Designing a helical binder for a mixed strand and loop surface on a TonB C-terminal domain

The target is a TonB C-terminal domain-containing protein from Hymenobacter, and the chemical problem is that its binding surface is not of one kind. Greasy and aromatic side chains lie beside acids and bases, and strands and loops offer backbone groups that want hydrogen-bonding partners. A binder must cover the greasy parts without stranding charge, and place its polar groups where they find partners. Every structure here is a model, and each effect is read from a structure prediction model's score for the interface; nothing has been measured.

Target sequence: MRYSCPAISFSYFKRFLLTLLVGGGLGMLSHSAQAQNQLPQDAESPFRLLPNYEKVYTYVERMPVFKNGGNEGLMAFIKKNRPTLPAGAKGLFMDFVVDKSGKPTQAKLITVPSGITIPTSTYQEVGRLLKEMEFVPGQQGGRAASVSFTVPLARSK

Starting binder sequence: SEPLYERLLELFSRLRRAKKAAVLERLKKDLREVAKALGLDEDYAEQVEDAIEAADEFFRQSQ

The binder is a small three-helix protein of 63 residues. In the starting model, helix 1 lies along target residues N71, E72 and M75 on one side and F149, T150 and P152 on the other. Binder residues R16 and R17 pair with the target's D95, while D50 and E53 on helix 3 pair with its K90. Helix 3 also brings Y44 to M75, and E46 and Q47 to R155. The loop after helix 1 hydrogen-bonds with A43 and E44 of the target.

The first mutant combines R14->L, K19->R and E57->Y. What these mutations do together, basically, is sharply reduce predicted binding, so the starting design remains the best design so far. Before the change, R14 lies against the target's T58 and Y59, the backbone of K19 hydrogen-bonds to E44, and E57 hydrogen-bonds to S114. The mutant has no reliable modelled placement, so its new contacts can't be read. Losing the polar E57 may contribute, but the three changes can't be separated.

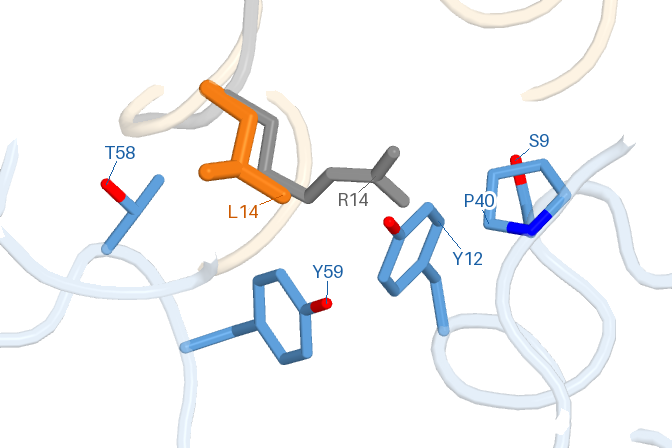
Close-up of R14->L, with the old side chain in gray, the new one in orange and target residues S9, Y12, P40, T58 and Y59 in blue, the variant laid onto the earlier design's pose. Throughout, dashed lines are the polar contacts of just the one model drawn; the text follows the consensus of the predictions, so the two can differ.

Next comes S13->K, on helix 1. The S13->K mutant, set against the best design so far, is a much weaker predicted binder of the target, and it is not carried forward. S13 is a small residue whose side chain hydrogen-bonds to the backbone of the target's S148. With lysine there, the model no longer settles on a dependable complex. A likely reason is size: a long, charged chain replaces a very small one at a close contact.

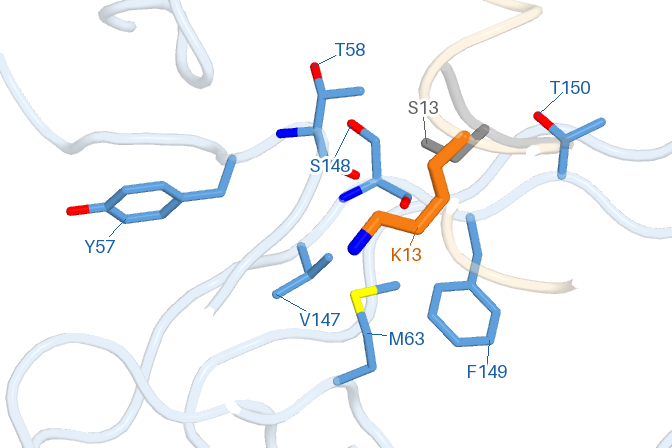
Close-up of S13->K beside target residues Y57, T58, M63, V147, S148, F149 and T150, with the variant laid onto the earlier design's pose.

At the start of helix 1, the mutation is E2->K. Our calculations indicate that E2->K strongly disfavors complex formation with the target, and the starting design stays in place. E2 sits against the target's G70 and N71, and its side chain hydrogen-bonds to the backbone of N71 and E72. K2 has only a marginal contact with V60, and the whole binder shifts, with E57 now touching P113. The lost hydrogen bonds probably account for part of the drop.

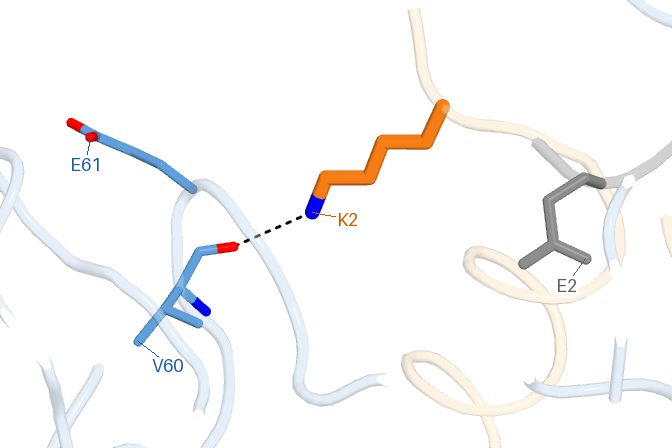
Close-up of E2->K with target residues V60 and E61, the old binder laid onto the new pose.

The next mutation, L9->F, is in the middle of helix 1. Following L9->F, this binder is expected to bind the target more tightly, and the mutant becomes the best design so far. L9 touches the target's N71 and F149. F9 keeps both and adds L74, M75 and V151, although E2 loses its packing against N71 and F12 its contact with T150. The larger aromatic ring plausibly covers more of this greasy patch than leucine can.

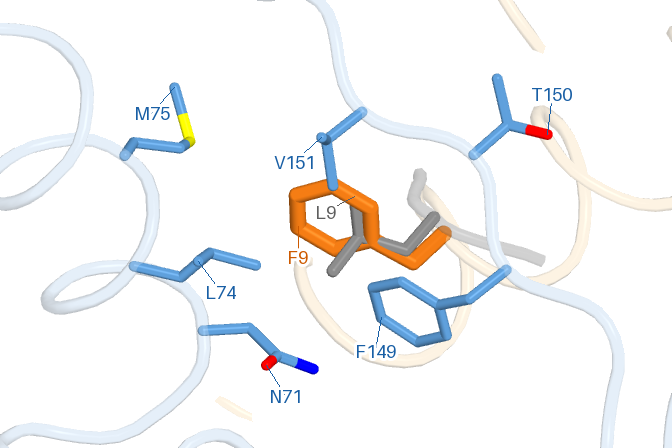
Close-up of L9->F with target residues N71, L74, M75, F149, T150 and V151.

E6->D, one turn before F9, is tried on that design. It is binding to the target that is assessed for the E6->D mutant, and the prediction is that it binds less strongly than the best design so far, which is kept. E6 forms a salt bridge with the target's R62, hydrogen-bonds to the backbone of M63 and packs against M63. D6 gives up all three for a hydrogen bond to N71, and D50 loses its salt bridge with K90. Aspartate carries the same charge on a shorter chain, so reach is the likely difficulty.

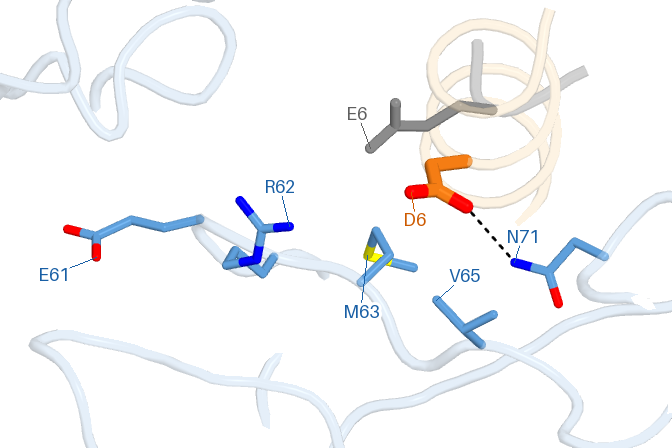
Close-up of E6->D with target residues E61, R62, M63, V65 and N71.

Another mutant joins E2->Q, E6->M and R7->Y. Under this trio, computed affinity for the target goes down steeply, and the L9->F design stays on top. E2 and E6 supply the hydrogen bonds to the backbone of N71 and M63 just described, whereas R7 has no lasting contact with the target. The mutant's position on the target can't be modelled with confidence. Removing two acids at once may cost the salt bridge to R62, though R7->Y could also be at fault.

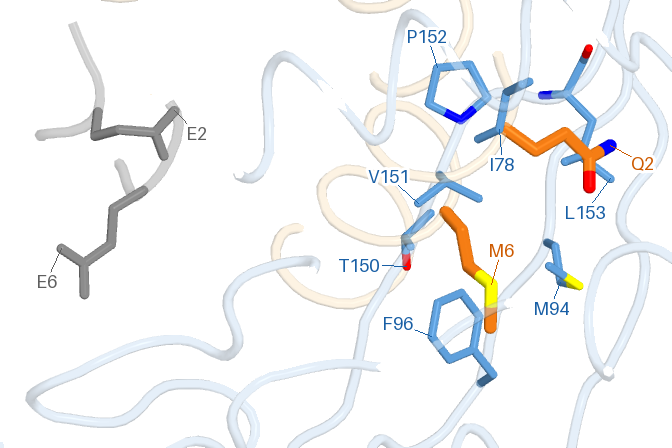
Close-up of E6->M and E2->Q with target residues I78, M94, F96, T150, V151, P152 and L153, the variant laid onto the earlier design's pose.

Then E10->R, R16->L and E53->Y are made together. What they do, basically, is greatly reduce predicted binding, and the mutant is set aside. R10 keeps Y59 of the target but loses M63. L16 gives up the salt bridge with D95 and only grazes I110 and T150. Y53 still packs against V112, and reaches P113, but can't replace the salt bridge E53 makes with K90. That lost charge pairing is a reasonable suspect, even though E2 and F12 gain contacts elsewhere.

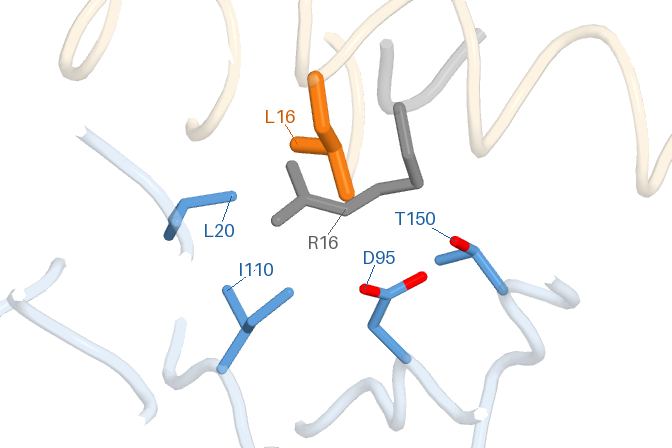
Close-up of R16->L with target residues L20, D95, I110 and T150.

The pair E2->R and E6->K reverses two charges near the start of helix 1. The double mutant, set against the best design so far, is a far weaker predicted binder of the target, and the best design is unchanged. R2 loses the packing against G70 and the hydrogen bond to the backbone of N71, keeping only a slight touch on E72. K6 packs against R62 and M63 and hydrogen-bonds to the backbone of E61. Here a positive lysine replaces the acid that paired with the positive R62, a plausible source of strain.

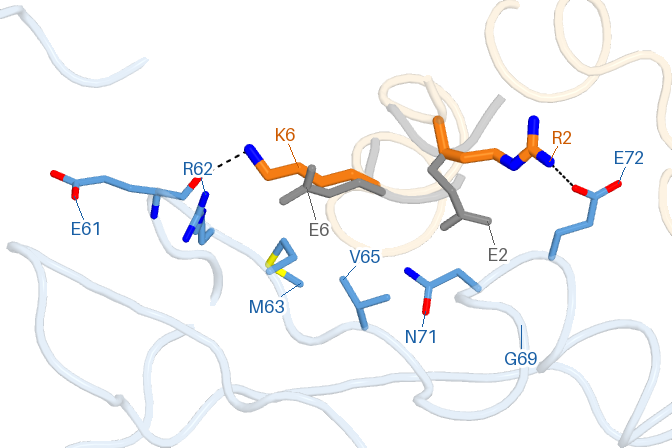
Close-up of E6->K and E2->R with target residues E61, R62, M63, V65, G69, N71 and E72.

R17->S and D43->Q come as another pair. Our calculations indicate that together they strongly disfavor complex formation with the target, so neither is kept. R17 pairs with D95 and packs against T58 and S148, despite lying near the like-charged R48, while D43 pairs with R155. Both replacements are uncharged, and the model gives no trustworthy arrangement for the result. Losing two salt bridges is a fair explanation, with no way to divide the blame.

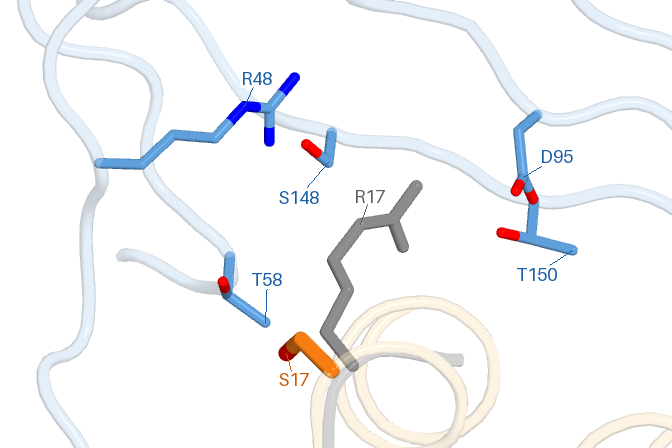
Close-up of R17->S with target residues R48, T58, D95, S148 and T150, the variant laid onto the earlier design's pose.

The next mutant carries L4->D, R14->K and A18->P. Following these mutations, this binder is expected to bind the target much less tightly, and the L9->F design holds its place. The old contacts explain little: L4 has no steady contact with the target, A18 makes only a light one with E44, and R14 packs against T58 and Y59. No firm pose emerges. Perhaps the charge at position 4 or the rigid proline disturbs the binder itself, but that is only an inference.

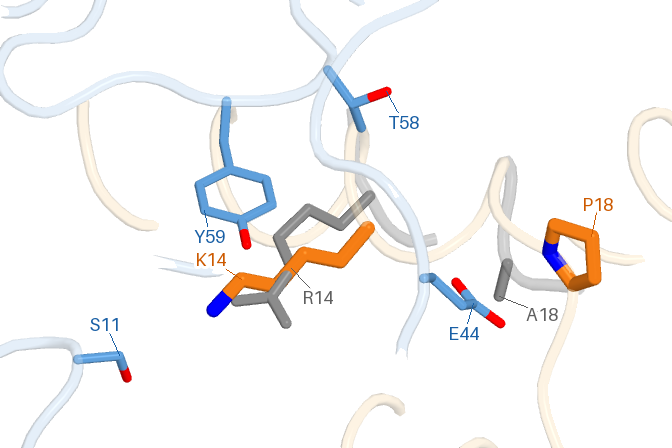
Close-up of R14->K and A18->P with target residues S11, E44, T58 and Y59, the variant laid onto the earlier design's pose.

Q47->F is a single mutation on helix 3. It is binding to the target that is assessed for the Q47->F mutant, and it is predicted to bind about as strongly as the best design so far, which is therefore retained. Q47 packs against P152 and R155. F47 keeps these and adds F93, L153 and A154. Meanwhile F12 loses P152, and the salt bridges from D41 to K79 and from D50 to K90 disappear. The greasy contact gained and the charge pairing lost may roughly cancel.

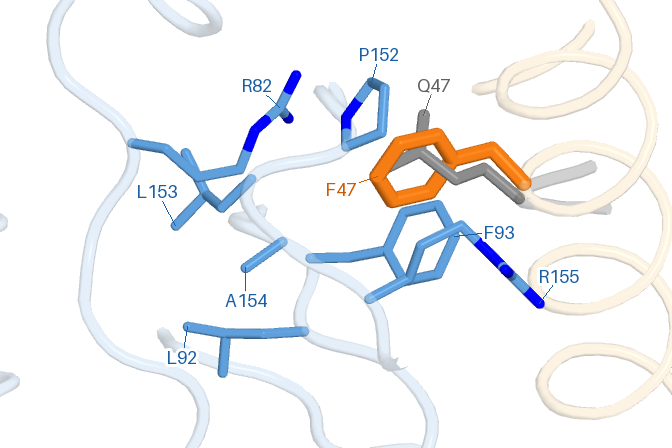
Close-up of Q47->F with target residues R82, L92, F93, P152, L153, A154 and R155.

R14->N, K19->R and R26->K are tried together. Under this trio, computed affinity for the target goes down steeply, and the mutant is dropped. N14 scarcely reaches T58 and loses Y59, as might be expected of a shorter side chain. R19 actually gains, packing against A43 and E44 and hydrogen-bonding to the backbone of A43. Residue 26 has no steady contact before or after. S13 and R16 shift some contacts too, but the size of the drop isn't really explained.

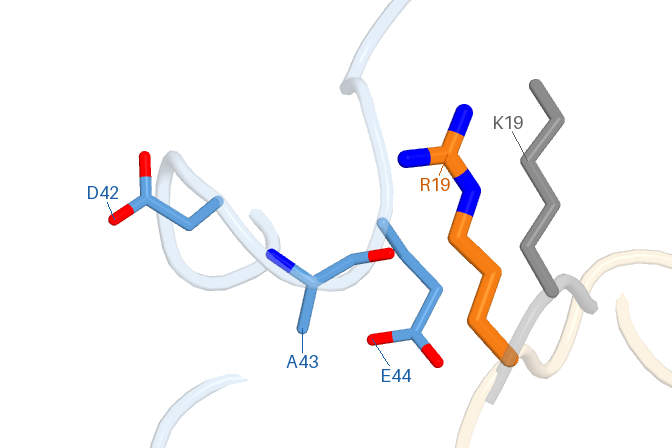
Close-up of K19->R with target residues D42, A43 and E44.

S1->A, Y5->N and L40->F make up the next mutant. What they do, basically, is greatly reduce predicted binding, so the best design so far is unaltered. S1 has no steady contact with the target in this design, and L40 only brushes M75. Y5, by contrast, packs against N71, E72 and M75. The mutant can't be placed reliably. Losing the aromatic ring at position 5 is the most natural suspect, though the trio leaves that unproven.

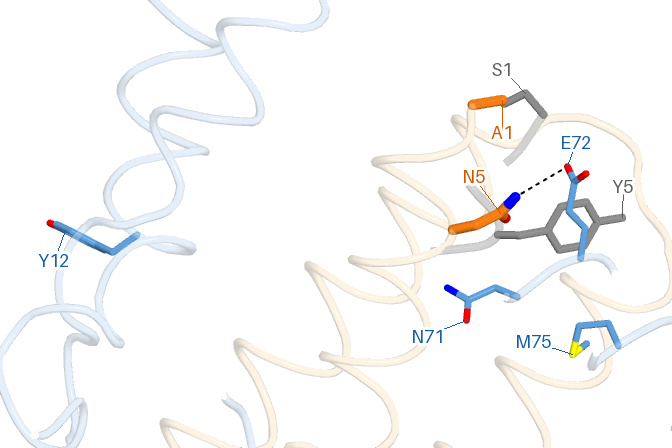
Close-up of Y5->N and S1->A with target residues Y12, N71, E72 and M75.

Another mutant brings in S13->L, R17->H and Q47->E. This mutant, set against the best design so far, is a far weaker predicted binder of the target and goes no further. S13 hydrogen-bonds to the backbone of T58 and S148, R17 pairs with D95, and Q47 packs against P152 and R155. No convincing complex is modelled afterwards. Histidine is usually a weaker positive partner than arginine, which may hurt at D95, but the other two mutations could matter as much.

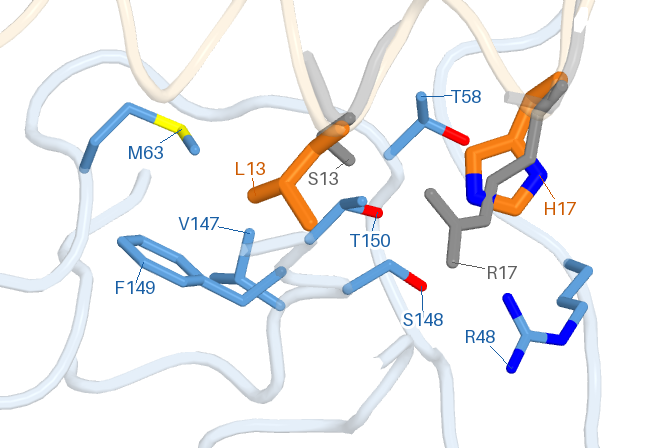
Close-up of R17->H and S13->L with target residues R48, T58, M63, V147, S148, F149 and T150, the variant laid onto the earlier design's pose.

R16->I and F58->I are then combined. Our calculations indicate that the pair favors complex formation with the target, and both mutations are carried forward in a new best design. R16 packs against D95, I110 and T150 and pairs with D95. I16 loses the salt bridge and I110 but still packs against D95 and T150, while F12 regains T150 and R17 hydrogen-bonds to S148. F9 loses L74. With R17 available to serve D95, a greasy residue at 16 may be affordable. Residue 58 has no steady contact either way, so its share is unknown.

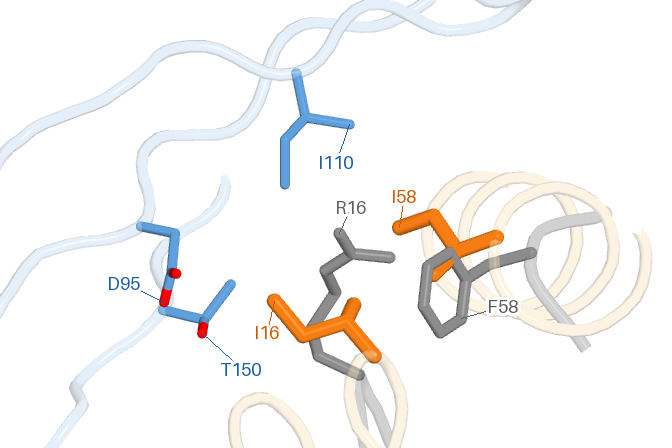
Close-up of R16->I and F58->I with target residues D95, I110 and T150.

On this new design, Y44->E changes helix 3 alone. Following Y44->E, this binder is expected to bind the target much less tightly, and the design with I16 and I58 remains the best. Y44 packs against M75 and P152. E44 of the binder has no steady contact, the pose moves, and S13 loses its hydrogen bond to the backbone of T58. A charged side chain is a poor substitute for an aromatic ring against a methionine and a proline.

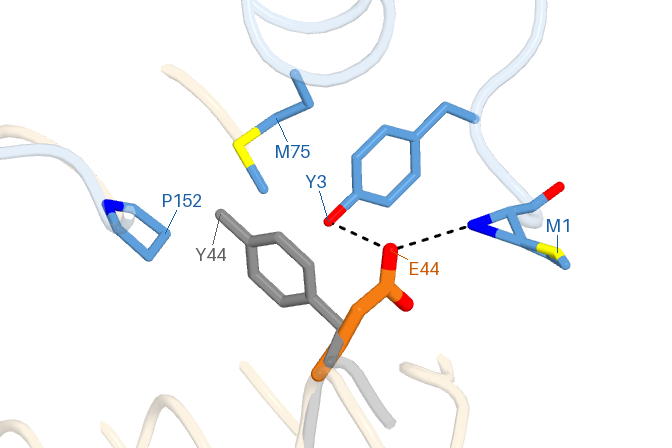
Close-up of Y44->E with target residues M1, Y3, M75 and P152.

Q47->R, E53->D and E57->R are also on helix 3. It is binding to the target that is assessed for this mutant, and it is predicted to bind far less strongly than the best design so far, which stands. Q47 packs against P152 and R155, E53 pairs with K90 and packs against V112, and E57 hydrogen-bonds to S114. The triple mutant has no dependable pose. Arginine at 47 would put positive charge near the positive R155, one possible cause among three.

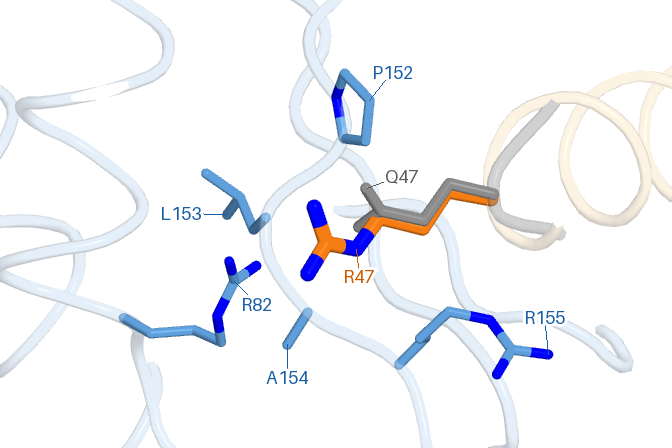
Close-up of Q47->R with target residues R82, P152, L153, A154 and R155, the variant laid onto the earlier design's pose.

F12->I, E46->G and Q47->F are made together. Under this trio, computed affinity for the target goes up, and the mutant becomes the best design so far. I12 keeps T150 and exchanges P152 for F93. G46 loses the side-chain salt bridge with R155, but its backbone now hydrogen-bonds to that residue. F47 packs against P152, L153, A154 and R155. E2 gains hydrogen bonds, F9 regains L74, and E6 and S13 lose theirs to the target's backbone. Added greasy contact may help, but Q47->F was neutral alone in an earlier design, so the gain can't be assigned to it.

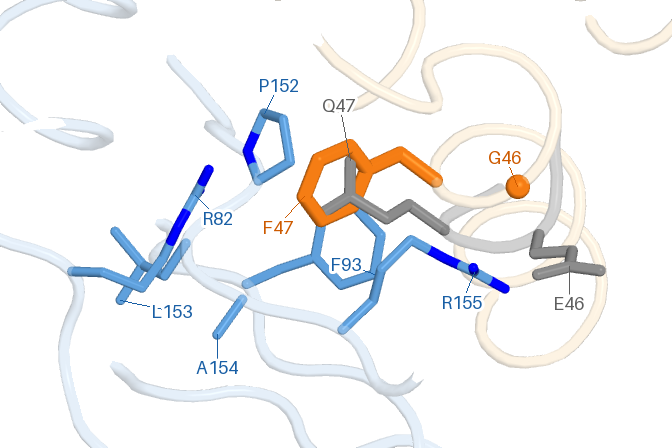
Close-up of Q47->F and E46->G with target residues R82, F93, P152, L153, A154 and R155.

This is the overall best design, predicted to bind far better than the starting one. It carries L9->F, F12->I, R16->I, E46->G, Q47->F and F58->I.

Final binder sequence: SEPLYERLFELISRLIRAKKAAVLERLKKDLREVAKALGLDEDYAGFVEDAIEAADEIFRQSQ

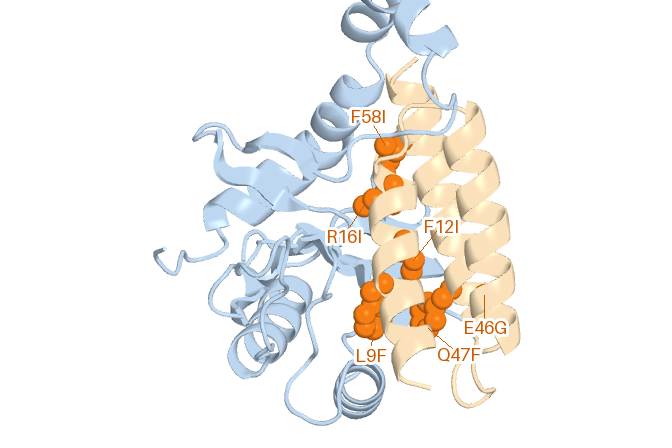
The whole final complex, with the target in pale blue, the binder in pale orange and the side chains that differ from the start as orange spheres.

What this target wants, as far as the predictions go, is a greasy center with well-placed charge around it. The clearest lessons come from single mutations. Position 9 favors phenylalanine, which spreads over N71, L74, M75, F149 and V151. Position 44 favors tyrosine against M75, and glutamate there is costly. Position 2 favors glutamate, which reaches the backbone of N71 and E72; lysine fails alone, and arginine and glutamine fail in company. Position 6 favors glutamate over the shorter aspartate. Position 13 favors a small residue over lysine, although serine's hydrogen bonds to the target's backbone are absent from the final model, so small size may matter more than those bonds.

Other lessons are less certain because mutations came together. Tyrosine at 5, arginine at 17 facing D95, aspartate at 43 facing R155, and glutamate at 53 facing K90 all look worth keeping, since each was replaced only in mutants that fared much worse. Isoleucine at 16 belongs to a favorable pair, but leucine there belongs to a poor trio, so a greasy residue at 16 isn't a general rule. Phenylalanine at 47 is tolerated alone and sits in the best design, whereas glutamate and arginine there appear only in failing groups. Isoleucine at 12 and glycine at 46 are supported only as part of their trio.

The predictions favor avoiding charge against M75, shortened acids at position 6, bulky charge at position 13, and the loss of the partners for D95 and K90. More contacts alone are not a safe guide: Q47->F gains several and, on its own, is predicted to change almost nothing.